Designing a minibinder against an RTX toxin-activating acyltransferase

The target is the RTX toxin-activating lysine-acyltransferase from Chitinibacteraceae.

Target sequence: MSEQTVDLVQLVEYAQAAFDRLPTLGPVAWLYGRDDAKKHLTLADLDWAVQPPLILDQCRLFMKDKMPLGFISWAYVPEDVHQRLLQGNTRLDPHEWKGGEHLWLIDIVTPFGQREEMLADLNLYLTQTWQIVGESPRVS

Starting binder sequence: QRARLDAARFARLLDAGFRSAREAEEYVAEHGDELEAEAERHDGEDTTTVIFQAGDVYFSLTFPRPQ

A model of the two together, with the target as the first chain:
Amino acid sequence: MSEQTVDLVQLVEYAQAAFDRLPTLGPVAWLYGRDDAKKHLTLADLDWAVQPPLILDQCRLFMKDKMPLGFISWAYVPEDVHQRLLQGNTRLDPHEWKGGEHLWLIDIVTPFGQREEMLADLNLYLTQTWQIVGESPRVS
Amino acid sequence: QRARLDAARFARLLDAGFRSAREAEEYVAEHGDELEAEAERHDGEDTTTVIFQAGDVYFSLTFPRPQ
Repeated sequence: MSEQTVDLVQLVEYAQAAFDRLPTLGPVAWLYGRDDAKKHLTLADLDWAVQPPLILDQCRLFMKDKMPLGFISWAYVPEDVHQRLLQGNTRLDPHEWKGGEHLWLIDIVTPFGQREEMLADLNLYLTQTWQIVGESPRVS
Repeated sequence: QRARLDAARFARLLDAGFRSAREAEEYVAEHGDELEAEAERHDGEDTTTVIFQAGDVYFSLTFPRPQ
């Protein structure tokens, strides 16, 4: 497969995966807009900060009666990525979100509170099952 | 995939409401033994990032540079 053909195939696959996550992305983006630290992200920033955990199902959206309350995303990064993050370079490329054993909480967006309850729910999920409760259930 | 989050520990760090890297470092210096947590500051050109480790879990907070 030529390099040009491989690049096109990869782009189409990314677009399809991202498109499949649009129903979840909307509530997440709305929630980011409620957070003083996150509301200034650009549309381009969604491709590196939000789409990768959505596509990988390495995130959890907390809802009450169809209202988004919180969003938590995480990455399991390999050792070389882990060492780079420890140096303060905390932006991940999309392919760096998995493939390792070092757990990083990447975004914790809880503008309406209840952070302890949401983290406790996440801990239970991470220690018991591979499924992610929310809009994009994990399949193993 | 043995992930363990101490939700009370993480909530205390996040709810402390740090306004600067210095506040984050001082909080961990004062409470770090109790929280079993560490913090390390990294100064950038426009921002300062503080990396927290609590157990086997990491996260970071980024602050605007003072001045």

None of these binders was made or assayed, so every structure and every effect on binding is a prediction.

What does T49→S, in the binder's second strand, do to the starting design, our initial reference?

Result: The swap is expected to reduce affinity. T49 grazes the target's loop residues G88 and T90, while serine reaches only G88. Threonine's extra methyl group may help both this contact and the strand itself, since β-branched residues favor strands.

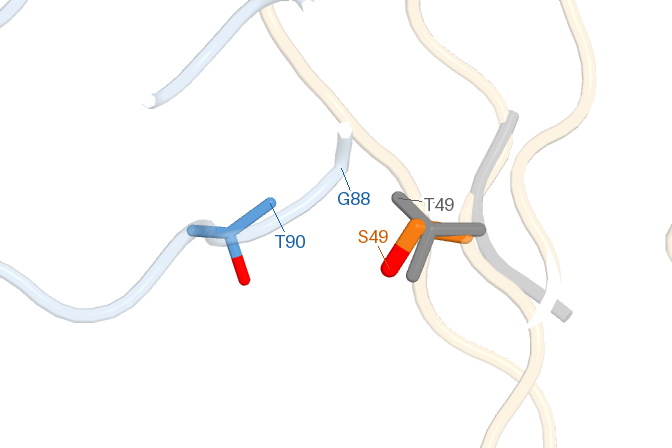
T49→S, with the old side chain in gray, the new one in orange and target residues G88 and T90 in blue. Only one of the repeated predictions is pictured each time, with dashes for its possible hydrogen bonds; the text goes by what most predictions agree on, which may be fewer bonds.

What about Q1→V + L14→Q, at the binder's N-terminus and in its first helix?

Result: This pair is expected to reduce affinity. Valine loses the contact Q1 makes with the target's W130. Q14, like leucine, lies against target residues I108 and R115 and keeps the backbone hydrogen bond to R115. A polar amide may suit I108 less well, but either swap could be responsible.

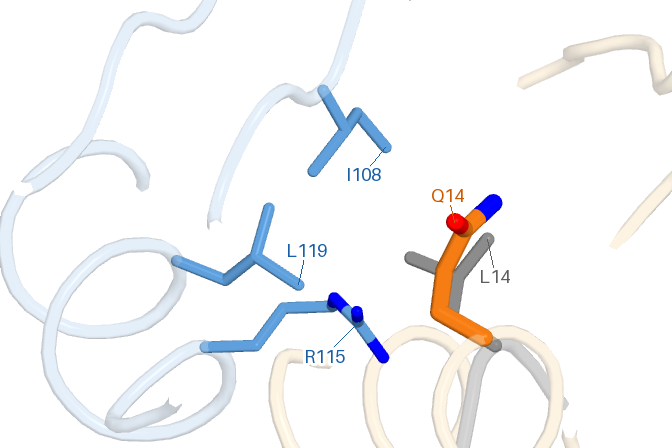
L14→Q beside target residues I108, R115 and L119.

How does I51→Y, in the binder's second strand, fare?

Result: A large drop in affinity is predicted. I51 nestles against the target's L86 and W104, whereas the tyrosine design cannot be placed reliably on the target. This hydrophobic spot may lack room for a long ring with a polar tip.

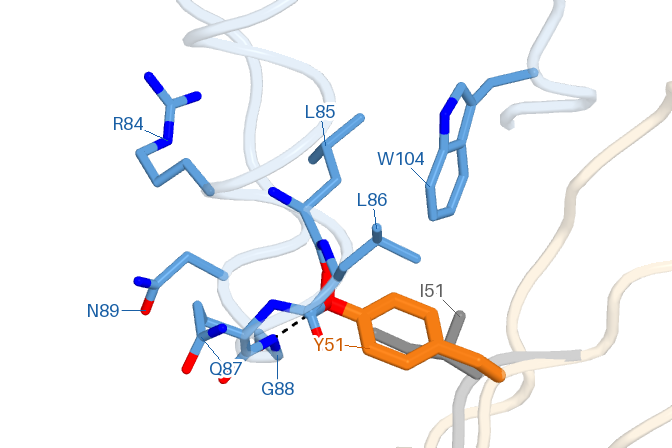
I51→Y with target residues R84 through N89 and W104.

What follows from D15→I in the binder's first helix?

Result: Affinity is expected to fall. D15 forms a salt bridge with the target's R115, which isoleucine only brushes. Losing the charge pairing is the likely cost.

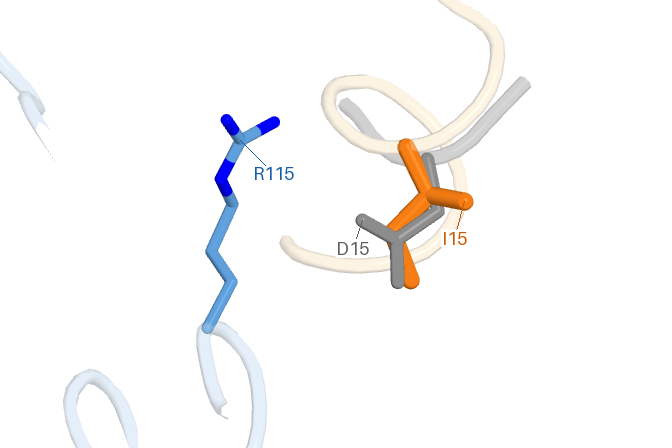
D15→I next to target residue R115.

What happens with A3→N + Y58→M, in the binder's N-terminal loop and third strand?

Result: Together they are expected to reduce affinity sharply. Position 3 gives up the target's L103 for a faint contact with N123. M58 keeps the backbone hydrogen bonds to target residues L103 and L105 and still meets H82 and W104, but loses tyrosine's contact with L86. Both swaps shed hydrophobic contact, so both may contribute.

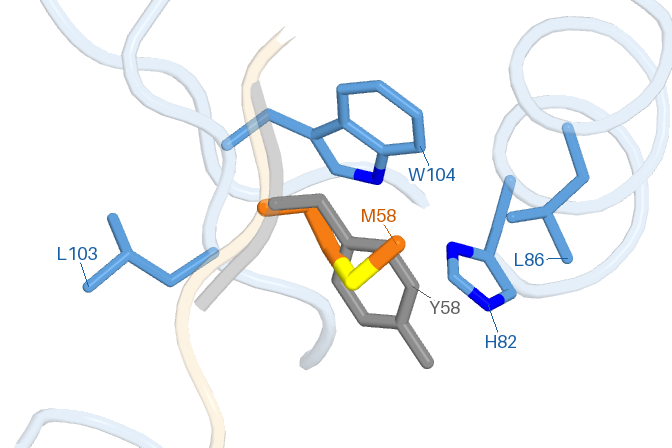
Y58→M among target residues H82, L86, L103 and W104.

How does the binder respond to Q1→F + L14→F, at its N-terminus and in its first helix?

Result: Predicted affinity goes down. Where Q1 rests against the target's W130, F1 only skims W130 and Y76. F14 still meets target residues I108 and R115, but the backbone hydrogen bond to R115 disappears. The ring may nudge the helix, although its effect cannot be separated from that of F1.

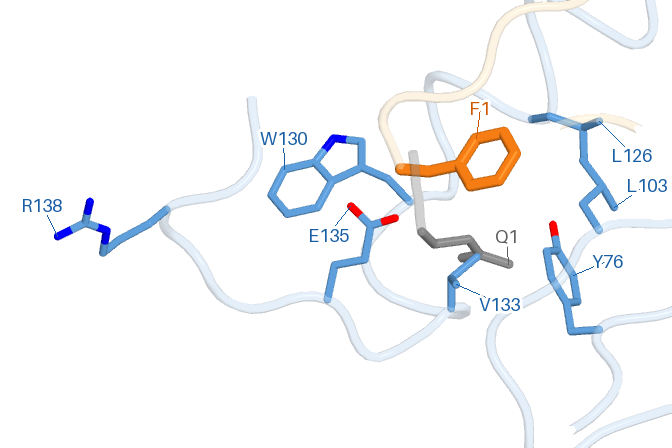
Q1→F with nearby target residues, including Y76 and W130.

What comes of L14→R + Y58→R, in the binder's first helix and third strand?

Result: These swaps are expected to reduce affinity greatly. In the reference, L14 sits against the target's I108 and R115, and Y58 against H82, L86 and W104. The new design has no dependable bound model. Plausibly, charged side chains suit these largely nonpolar surfaces poorly, and the target's R115 may repel R14.

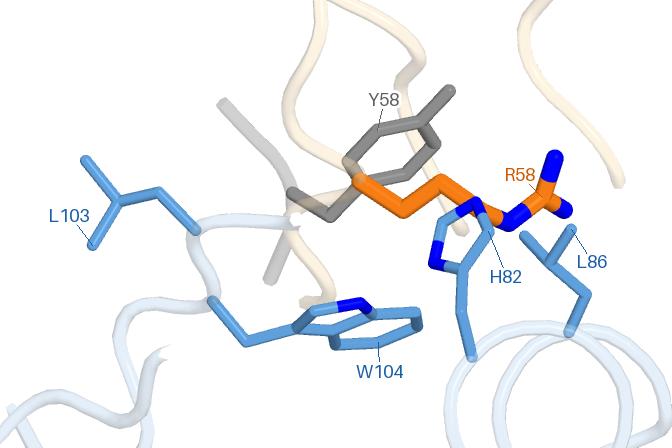
Y58→R, overlaid on the reference pose, with target residues H82, L86, L103 and W104.

And D56→A + Y58→F, in the binder's third strand and the loop before it?

Result: Affinity is expected to stay about the same, and neither swap is kept. Position 56 only grazes the target's L103 either way. F58 preserves tyrosine's contacts with target residues H82, L86 and W104 and its backbone pairing with L103 and L105, which suggests that the ring matters more than the hydroxyl.

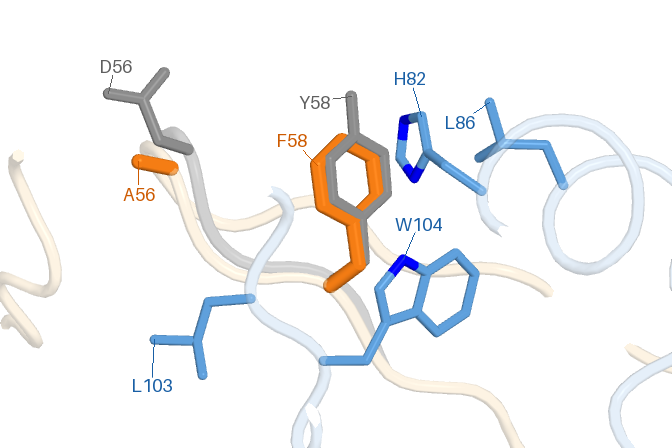
D56→A + Y58→F beside target residues H82, L86, L103 and W104.

What is the effect of L5→S + F59→M, in the binder's N-terminal loop and third strand?

Result: A steep loss of affinity is predicted. L5 normally lies against the target's L122 and N123, with a backbone hydrogen bond to N123, while F59 leans on the target's L105. No trustworthy pose emerges after the swaps. Serine removes hydrophobic bulk and methionine removes a rigid ring, and either could matter.

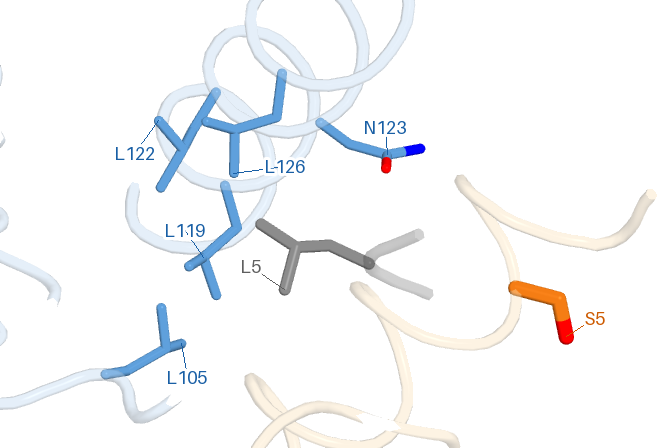
L5→S, overlaid on the reference pose, with target residues including L122 and N123.

What does F59→V, in the binder's third strand, do alone?

Result: It is expected to reduce affinity severely. F59 contacts the target's L105, but with valine the binder's placement becomes uncertain. Valine is hydrophobic and suits strands, so the likely problem is its shorter reach or lack of a ring.

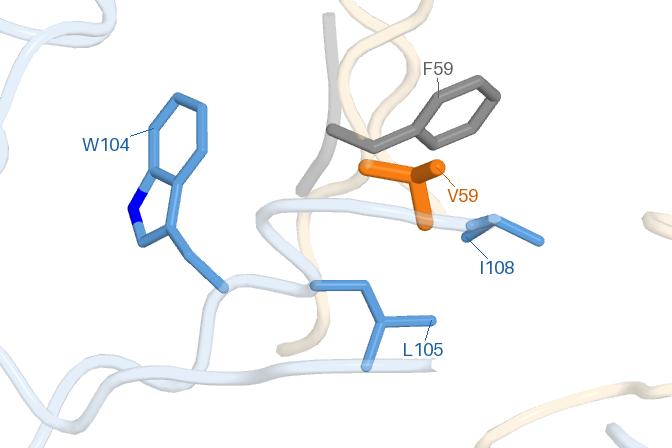
F59→V near target residues W104, L105 and I108.

How does F10→M + F59→W, in the binder's first helix and third strand, turn out?

Result: The pair is expected to enhance affinity, and this design becomes the reference. Both positions keep their contact with the target's L105, while M10 adds L119 and W59 adds I108. The binder's A11 also gains contact with the target's R115. A flexible chain and a broader ring may cover this hydrophobic patch more fully, though neither swap can be credited alone.

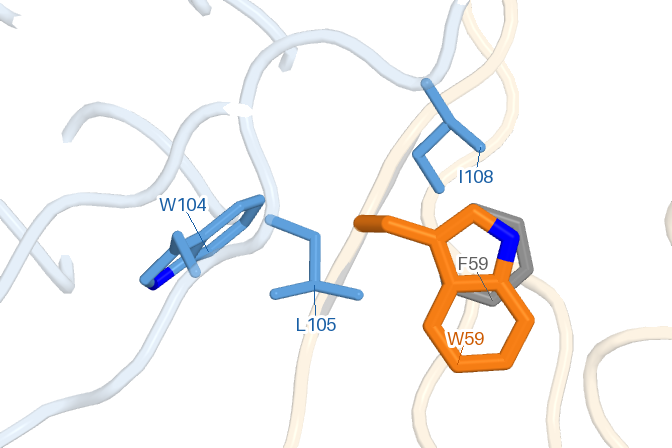
F59→W near target residues W104, L105 and I108.

With M10 and W59 in place, what does A8→R + M10→G do in the binder's first helix?

Result: Expected affinity falls steeply. In the reference, A8 has only glancing contact with the target's E116, while M10 fits against L105 and L119. The new design gives no reliable pose. Glycine removes that side chain and tends to destabilize helices, a plausible cause, although arginine may contribute.

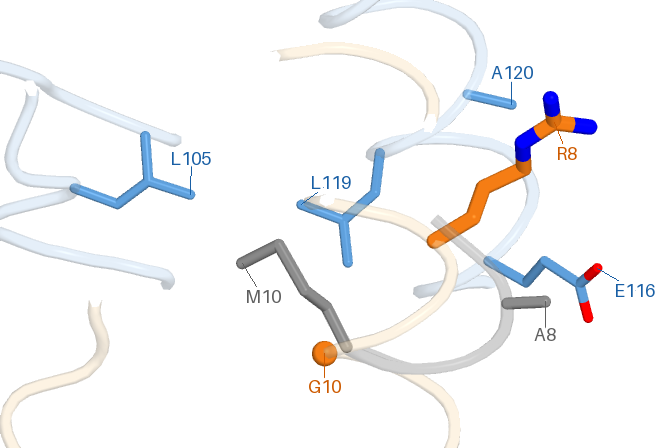
A8→R + M10→G, overlaid on the reference pose, with target residues L105, E116, L119 and A120.

What about A7→F in the same helix?

Result: The swap is expected to reduce affinity substantially. A7 tucks against the target's E116, L119 and A120, whereas phenylalanine meets L119 and N123. Elsewhere, the binder's L5 loses its backbone hydrogen bond to N123, and A11 and W59 lose target residues R115 and I108, respectively. The ring seems to wedge apart closely fitting helices.

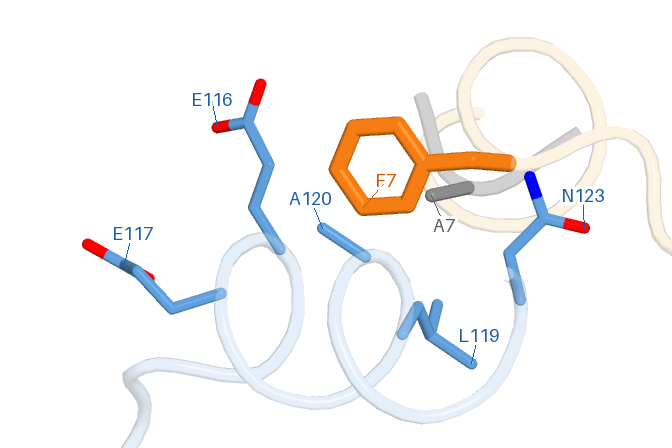
A7→F with target residues including E116, L119, A120 and N123.

Where does A7→M + Y58→L, in the binder's first helix and third strand, lead?

Result: Affinity is predicted to be much lower. The complex is too uncertain for contacts to explain why. Methionine may crowd the spot A7 occupies by the target's L119 and A120, and leucine may cover H82, L86 and W104 less well than a ring.

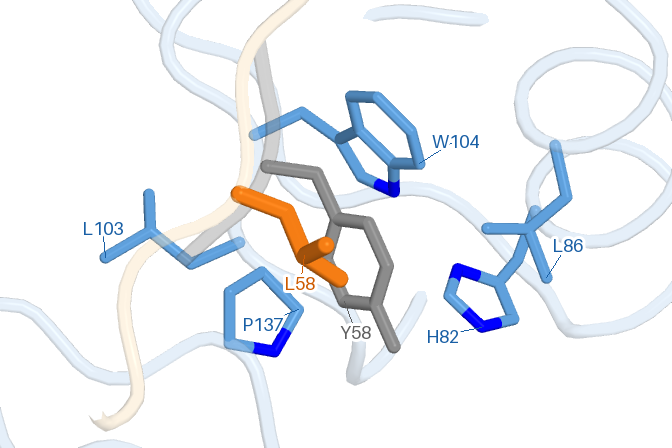
Y58→L with target residues including H82, L86 and W104.

What changes with A8→S + H42→I, in the binder's first helix and first strand?

Result: Predicted affinity is essentially unchanged, so the reference stays. Position 8 still skims the target's E116. I42 remains against target residues Q87 and G88 but lacks histidine's hydrogen bonds to the backbone of L86 and Q87, and the binder's I51 loses contact with L86. The contacts do not explain why these losses are tolerated.

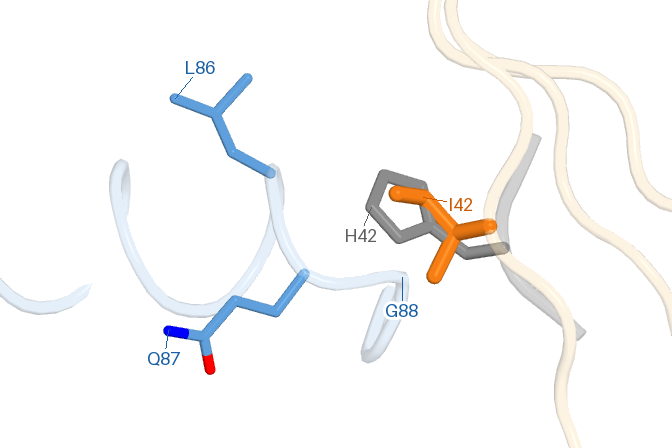
H42→I beside target residues L86, Q87 and G88.

What does R2→P do in the binder's N-terminal loop?

Result: It is expected to enhance affinity, and the swap is kept. R2 makes no lasting contact with the target, whereas proline settles against its W130. Proline rings often stack well on aromatic side chains, and this one may also stiffen the loop.

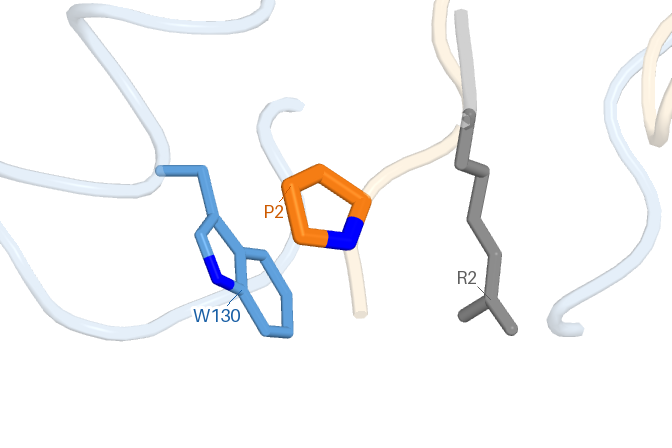
R2→P beside target residue W130, with the old binder overlaid on the new pose.

The best design overall carries R2→P + F10→M + F59→W and is expected to have much higher affinity than the starting binder.

Final sequence: QPARLDAARMARLLDAGFRSAREAEEYVAEHGDELEAEAERHDGEDTTTVIFQAGDVYWSLTFPRPQ

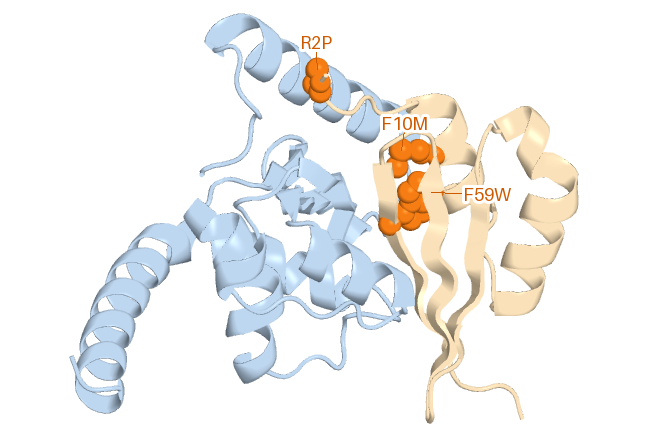
The whole final complex, with the target in pale blue, the binder in pale orange and the side chains that differ from the start as orange spheres.

Against this target, the predictions favor generous hydrophobic coverage of its L105, I108 and L119. The binder's M10 and W59 supply that together, with V57 and L14 alongside. Binder position 58 pairs its backbone with the target's L103 and L105 and appears to need an aromatic ring, tyrosine or phenylalanine, which joins I51 against the target's L86 and W104.

Around this core, the predictions favor a small alanine at binder position 7, leucine at 5 against the target's L122, proline at 2 against W130, and aspartate at 15 opposite R115. Threonine is preferred to serine at 49, while positions 8, 42 and 56 seem to tolerate some change. The predictions argue against phenylalanine at 7, tyrosine at 51, a short side chain at 59 and losing the salt bridge. On the less direct evidence of paired swaps, they also disfavor glycine at 10 and polar or charged replacements at 5, 14 and 58.